# Reshaping a nanobody against a bacterial receiver domain

The surface this nanobody covers is built mainly from two helices and a nearby loop of its target, a bacterial response regulator receiver domain-containing protein. Isoleucine, methionine and tyrosine side chains offer places for nonpolar packing, with acidic residues and lysines around them.

Target sequence: MAIKILIVDDEKAILSLLHRILTKFDFAVDVAESGEEGIHKILKTTYDLILTDIKMPGMSGGDLLNYVKVKVDQSLPVIAMSGTPWLFENSNFDAVIAKPFSKEELLEVMSRFVQITEP

Starting nanobody: EVQLLESGGGEVQPGGSLRLSCAASGFTFSKYIMSWYRQAPGKQREWVSTIPTEDDAIYAESVKGRFTISRDNAKNTLYLQMSSLRAEDTAVYYCAAFIVDDSGGDLAHTNAEFYWGQGTLVTVKP

All structures and outcomes here come from structure prediction rather than measurement, so real binding may differ. Each step mutates the running best and is compared with it. Numbering is sequential along each chain, not an antibody scheme, and residues belong to the nanobody unless identified as the target's.

## Step 1: Asp56Glu/Phe98Tyr/Val100Gly

Asp56Glu/Phe98Tyr/Val100Gly gives a large predicted loss against the starting design. Originally, Asp56 in CDR2 hydrogen-bonds to target Tyr67, while in CDR3 Phe98 lies against target Glu36 and Glu37, and Val100 against target His40. The variant cannot be placed reliably. Glycine removes a packing side chain and may loosen the loop, but the other mutations could matter as much.

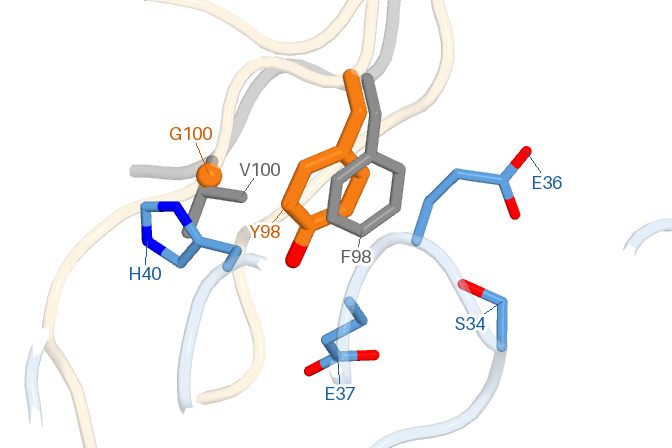
Phe98Tyr and Val100Gly, with old side chains in gray, new ones in orange, and target Ser34, Glu36, Glu37 and His40 in blue. These views use one predicted model apiece and draw its polar contacts as dashes; a bond that most other predictions lack is treated as absent in the text.

## Step 2: Phe114Asn

Phe114Asn, late in CDR3, is predicted to be harmless but brings no gain, so the starting design stays. The ring rests on target Glu36, which asparagine only grazes. Ser35 also loses its hydrogen bond to that glutamate, while Phe98 picks up target His40, perhaps in compensation.

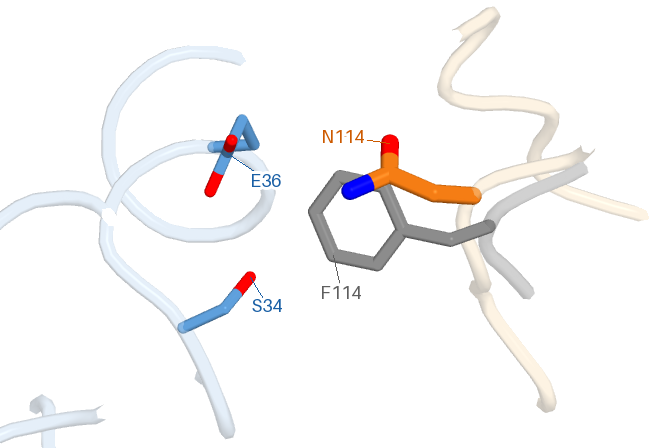
Phe114Asn beside target Ser34 and Glu36.

## Step 3: Glu54Asn

With Glu54Asn in CDR2, predicted affinity increases, and this becomes the running best. The glutamate has no lasting partner, whereas asparagine brushes target Leu43 and Tyr67. Nearby, Asp56 gives up both its hydrogen bond and its packing with that tyrosine. Such light new contacts hardly explain the gain, though a neutral amide may sit more comfortably than a carboxylate beside a nonpolar patch.

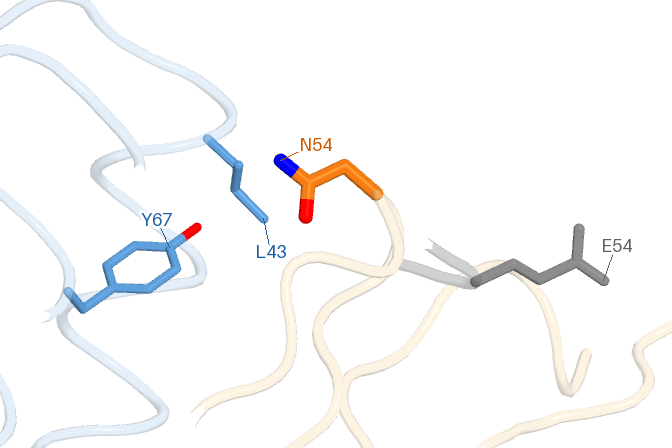
Glu54Asn near target Leu43 and Tyr67, with the earlier binder superposed on the new pose.

## Step 4: Thr53Val/Phe98Tyr

The predicted effect of Thr53Val/Phe98Tyr is negative, and the pair is dropped. Position 53 in CDR2 skims target Leu43 with either side chain. Tyr98 keeps the packing against target Glu36 and Glu37 and adds a hydrogen bond to the latter. The contacts offer no clear cause, although that bond may not repay the cost of taking the hydroxyl out of water.

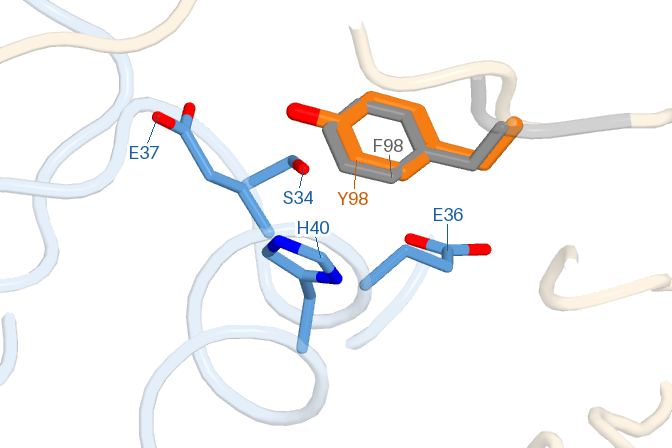
Phe98Tyr among target Ser34, Glu36, Glu37 and His40.

## Step 5: Ile33Asn

Ile33Asn is predicted to weaken binding severely. This CDR1 isoleucine nestles among target Glu36, Ile39 and His40, on successive turns of one helix, and with asparagine no dependable binding mode emerges. The two side chains are similar in size, so the likely problem is replacing a fitted hydrocarbon surface with a polar amide. Ile33 stays.

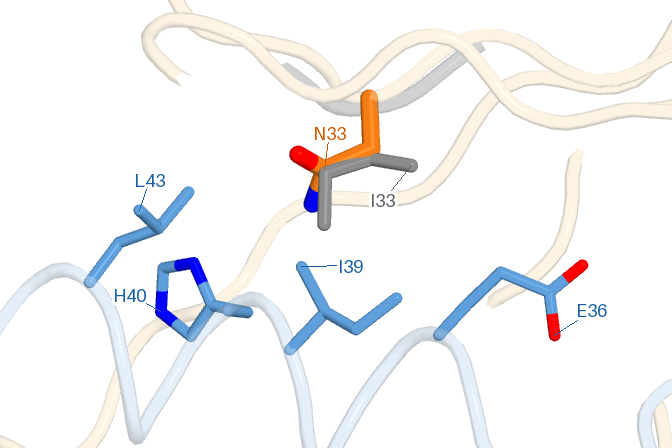
Ile33Asn overlaid on the earlier pose, with target Glu36, Ile39, His40 and Leu43.

## Step 6: Tyr59Ser/Ala108Tyr

Tyr59Ser/Ala108Tyr brings a predicted gain, and both mutations are carried forward. Position 59 in CDR2 has no persistent contact with the target before or after. In CDR3, Ala108 only just reaches target Val31, on a strand, whereas tyrosine covers both that valine and target His19 on a neighbouring helix. The wider footprint is the likelier explanation, although neither mutation is tested alone.

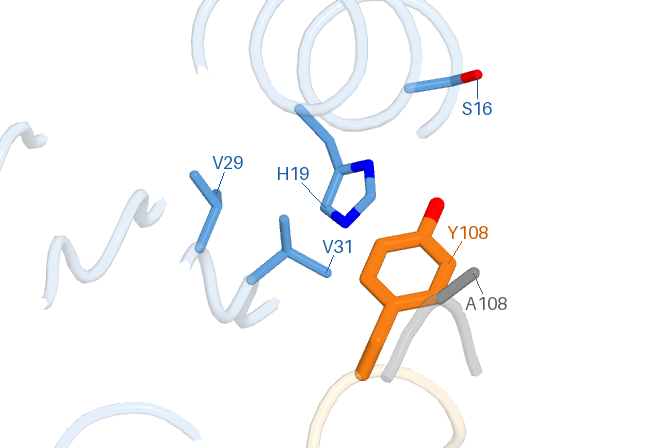
Ala108Tyr with target Ser16, His19, Val29 and Val31.

## Step 7: Ala57Asp/Thr110Lys

Ala57Asp/Thr110Lys leaves predicted affinity essentially unchanged and is not kept. Asp57 in CDR2, like the alanine, stays at the fringe of target Lys71 and forms no salt bridge. In CDR3, Thr110 hydrogen-bonds to target Lys41, while its replacement finds no stable partner. Either that bond is worth little here, or the mutations offset each other.

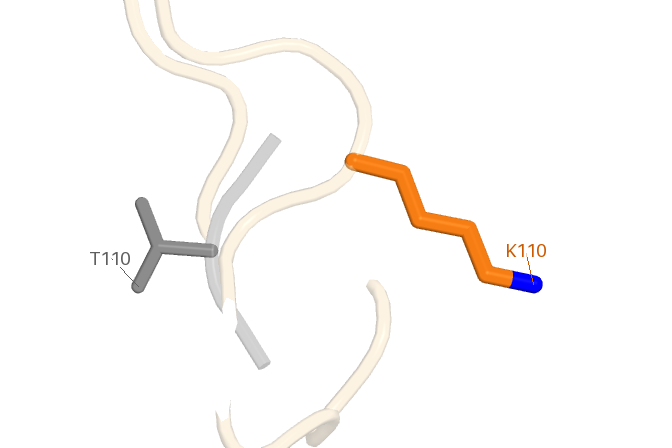
Thr110Lys, with the earlier binder superposed on the new pose and no target residue near enough to draw.

## Step 8: Ile33His

For Ile33His, the predicted effect is strongly negative, and the running best stands. Histidine touches and hydrogen-bonds to target His40 but abandons the isoleucine's contacts with target Glu36 and Ile39. The disturbance spreads: Ser35 loses its bond to target Glu36, Thr50 leaves target Met59, and Pro52 leaves target Tyr67. Together with the asparagine result, this suggests that the aliphatic shape of Ile33 helps seat the surrounding interface.

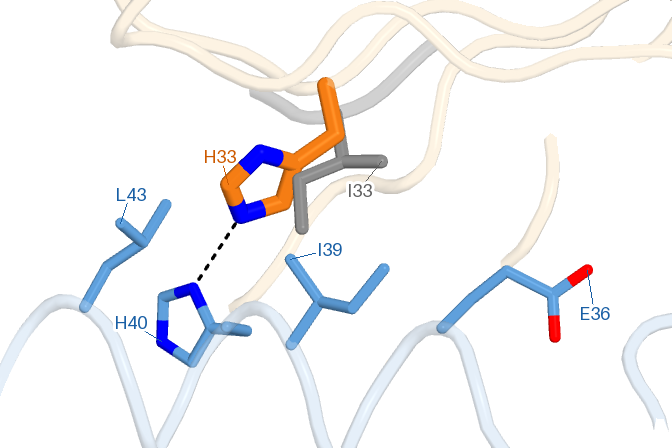
Ile33His against target Glu36, Ile39, His40 and Leu43.

## Step 9: Ile58Arg/Tyr108Lys/Phe114Trp

Predicted affinity decreases sharply with Ile58Arg/Tyr108Lys/Phe114Trp, which is discarded. Beforehand, Ile58 in CDR2 leans on target Tyr67, Tyr108 on target His19 and Val31, and Phe114 on target Ser34 and Glu36. The new complex is too uncertain to read. Long cations at packing positions could be responsible, as could the bulkier indole.

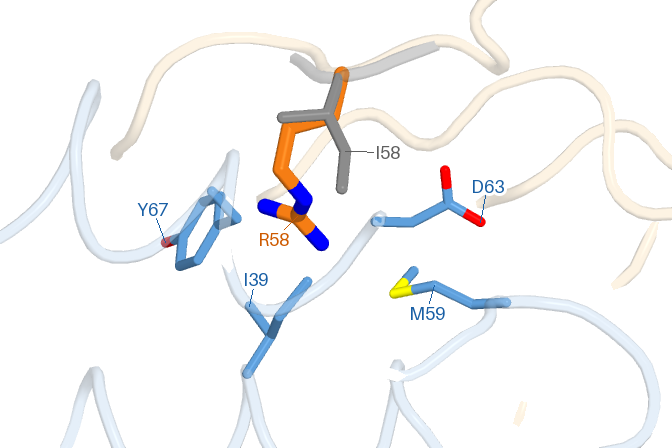
Ile58Arg overlaid on the earlier pose, with target Ile39, Met59, Asp63 and Tyr67.

## Step 10: Phe98Leu/Tyr108Ala/His109Tyr

Phe98Leu/Tyr108Ala/His109Tyr is predicted to strengthen binding and becomes the running best. In effect, the CDR3 tyrosine moves along by one residue: Tyr109 takes over target His19 and Val31, where His109 had no regular contact. The restored Ala108 now makes a main-chain hydrogen bond with the backbone of target Val31, and its backbone also bonds to target Lys41.

Leu98 preserves the packing against target Glu36 and Glu37, while Thr110 settles onto target Lys41 and Ala112 onto target Glu37. The loop seems to fit more closely as a whole, and no single mutation can take the credit.

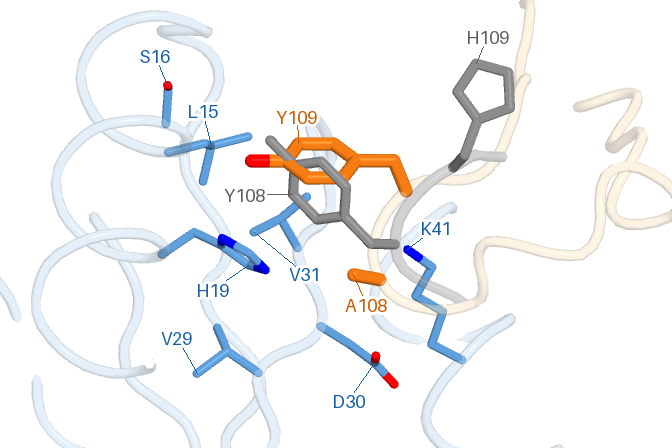
Tyr108Ala and His109Tyr, with target residues including His19, Val29, Val31 and Lys41.

## Step 11: Thr50His/Asp56Thr

Thr50His/Asp56Thr, both in CDR2, is predicted to be very harmful and is set aside. In the running best, Thr50 meets target Met59 and Asp56 lies against target Lys71. The variant has no trustworthy pose, so it is only an inference that histidine crowds the methionine or that the lysine misses its acidic neighbour.

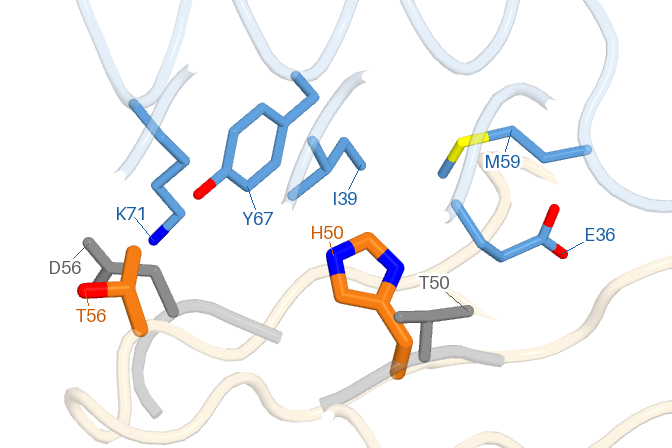
Thr50His and Asp56Thr with target Glu36, Ile39, Met59, Tyr67 and Lys71.

## Step 12: Ile33Val/Ser35Asp/Asp102Gly

A large predicted loss follows Ile33Val/Ser35Asp/Asp102Gly, and none of the three is kept. They alter the Ile33 packing, the hydrogen bond from Ser35 in CDR1 to target Glu36, and the salt bridge from Asp102 in CDR3 to target Lys44. No clear docking remains. Aspartate would plausibly repel the glutamate, but trimming the isoleucine and deleting the bridge could also contribute.

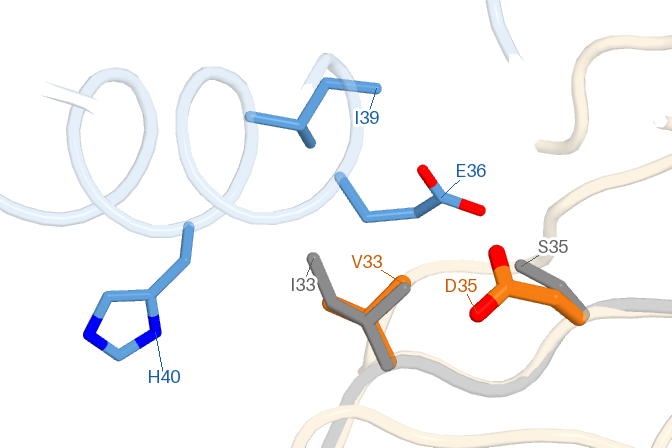
Ile33Val and Ser35Asp overlaid on the earlier pose, with target Glu36, Ile39 and His40.

## Step 13: Tyr109Phe/Ala112Phe

Tyr109Phe/Ala112Phe is predicted to weaken binding, so CDR3 stays as it is. Phe109 still covers target His19 and Val31, and Phe112 extends the alanine's contact with target Glu37 to target His40 and Lys41. However, Thr110 loses a hydrogen bond to target Glu37. The added bulk may shift the loop, or the tyrosine hydroxyl may matter; either way, more contact does not guarantee a better fit.

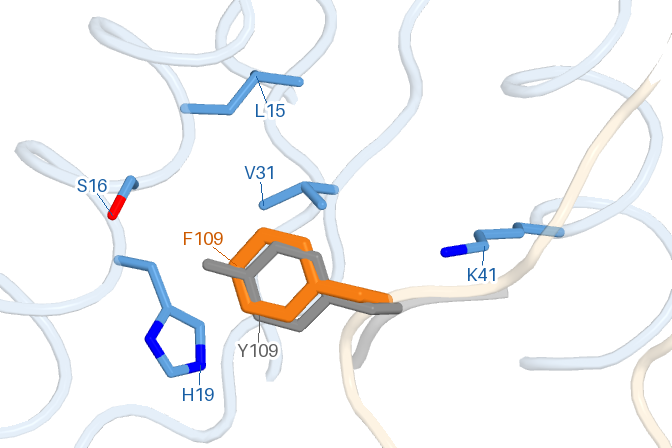
Tyr109Phe beside target Leu15, Ser16, His19, Val31 and Lys41.

## Step 14: Thr50Arg/Ile58Leu

With Thr50Arg/Ile58Leu, predicted affinity decreases steeply, and the running best holds. The original CDR2 residues rest on target Met59 and on target Asn66 and Tyr67, respectively, and the variant's placement is unresolved. As in step 11, a large polar residue at position 50 accompanies the loss, hinting at limited room, but again a second mutation clouds the reading.

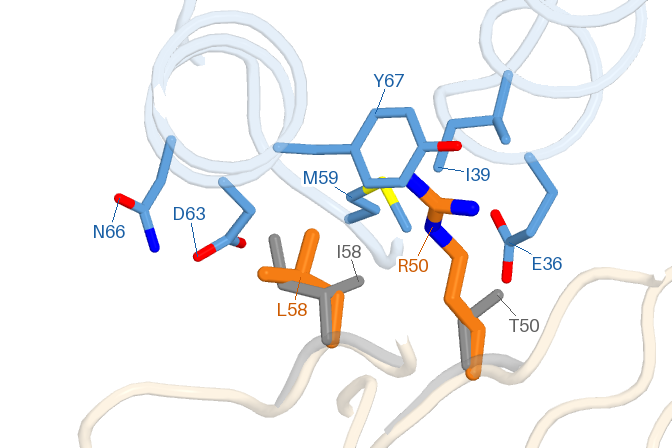
Thr50Arg and Ile58Leu overlaid on the earlier pose, with target residues including Met59, Asn66 and Tyr67.

## Step 15: Ile33Ser/Ile58Leu/Tyr109Asn

Ile33Ser/Ile58Leu/Tyr109Asn has a strongly negative predicted effect and goes no further. It changes a packing residue in every CDR, leaving no reliable complex. Small polar side chains replace those covering target Ile39 and Val31, and leucine changes the branching next to target Tyr67. The result fits the sensitivity of position 33 without isolating it.

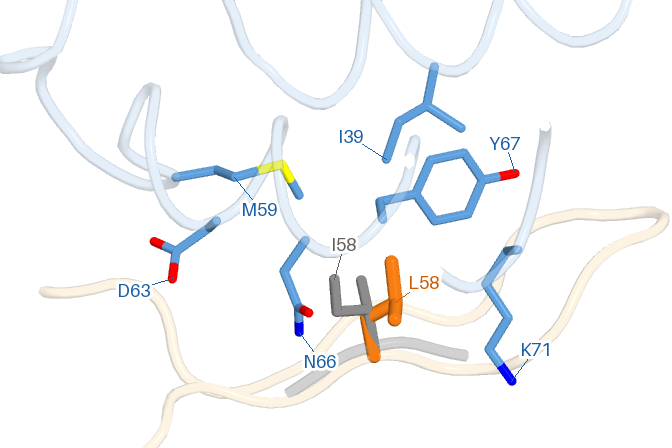
Ile58Leu overlaid on the earlier pose, with target residues including Asp63, Asn66 and Tyr67.

## Step 16: Asn54Glu/Leu98Phe

Asn54Glu/Leu98Phe restores two starting residues and produces a predicted loss, so Asn54 and Leu98 remain. By now Asn54 sits against target Leu43, a contact that glutamate does not hold. Phe98 meets the same target glutamates as leucine, but Ala112 parts from target Glu37 and Ile58 from target Asn66. Asp56 regains its hydrogen bond and packing with target Tyr67, which, as in step 3, belong to the less favored design.

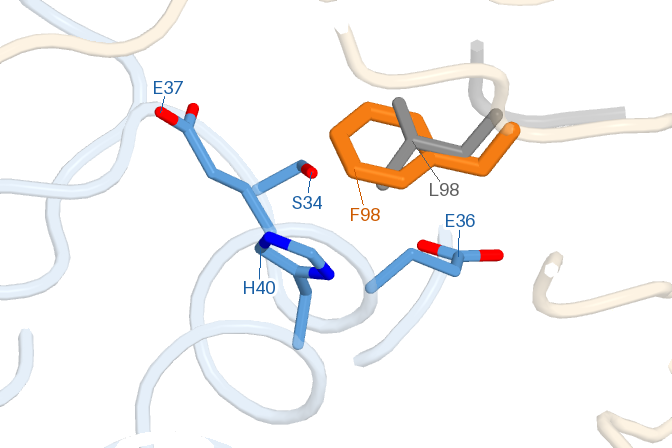
Leu98Phe with target Ser34, Glu36, Glu37 and His40.

## Step 17: Pro52Tyr/Asp56Trp

Pro52Tyr/Asp56Trp is predicted to be highly harmful and is rejected. Pro52 tucks against target Ile39 and Tyr67, with Asp56 alongside target Lys71. The variant finds no convincing orientation. Two large aromatics probably overfill this area, and losing proline may also change the shape of CDR2.

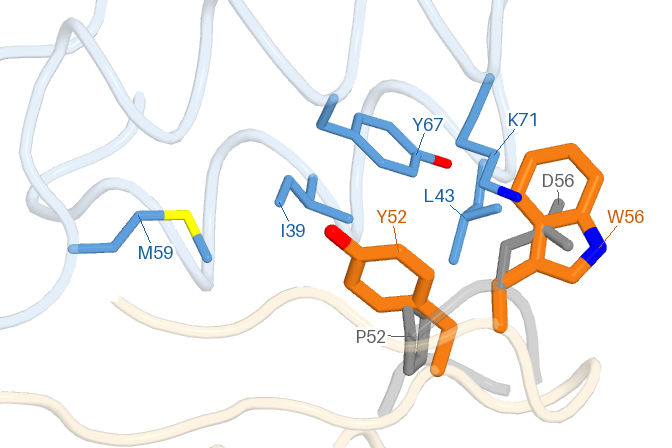
Pro52Tyr and Asp56Trp with target Ile39, Leu43, Met59, Tyr67 and Lys71.

## Step 18: Thr110Ser

The predicted effect of Thr110Ser is neutral, and threonine is retained. Serine keeps the hydrogen bond to target Glu37 and adds one to target Glu33, but no longer rests on target Lys41. Ala108 loses its backbone bond to that lysine, and Tyr109 slips off target Val31. These exchanges along CDR3 appear to cancel.

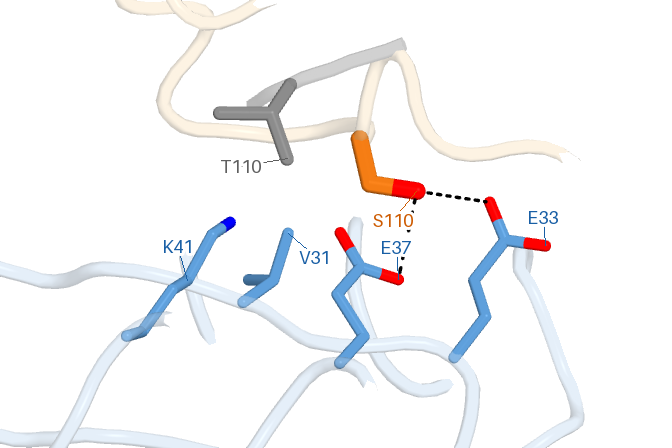
Thr110Ser with target Val31, Glu33, Glu37 and Lys41.

## The final design: Glu54Asn/Tyr59Ser/Phe98Leu/His109Tyr

The overall best is the design from step 10, with a confidently modelled interface and a large predicted gain over the start. It carries Glu54Asn/Tyr59Ser/Phe98Leu/His109Tyr, position 108 having returned to alanine.

Final nanobody: EVQLLESGGGEVQPGGSLRLSCAASGFTFSKYIMSWYRQAPGKQREWVSTIPTNDDAISAESVKGRFTISRDNAKNTLYLQMSSLRAEDTAVYYCAALIVDDSGGDLAYTNAEFYWGQGTLVTVKP

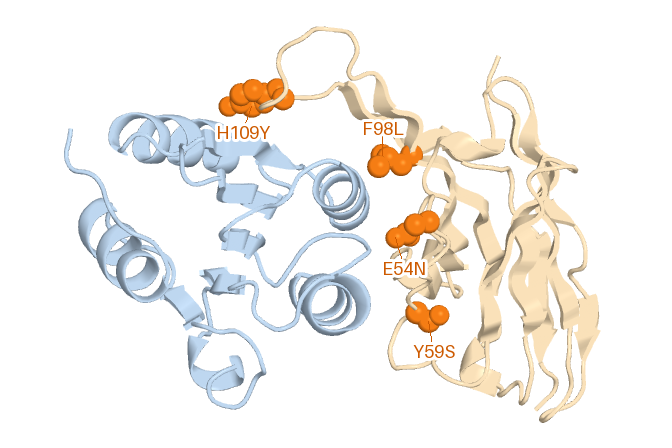
The whole final complex, with the target in pale blue, the nanobody in pale orange and the side chains that differ from the start as orange spheres.

## What this target wants from a binder

The predictions favor a compact, closely fitted core over target Ile39, His40, Met59 and Tyr67. Ile33 has the clearest support, since both single polar replacements cause large predicted losses. Thr50, Pro52 and Ile58 also seem worth keeping, though that evidence comes from combined mutations. Around them, Ser35 and framework Tyr37 offer hydroxyls to target Glu36, framework Trp47 covers the target loop at Gly58 and Met59, Val100 meets target His40, and Asp102 pairs with target Lys44.

At the edges, the predictions favor neutral Asn54 over glutamate near target Leu43, and a CDR3 that lays a tyrosine on target His19 and Val31 while the Ala108 backbone bonds to the strand. Nonpolar Leu98 and small Ala112 suit that arrangement, and positions 110 and 114 tolerate some change. The changes to avoid, judging by the disfavored variants, are polar residues at 33, an acid facing target Glu36, and bulky side chains at 50 and 52. An extra hydrogen bond is not enough reason to keep a mutation, especially when the surrounding packing suffers.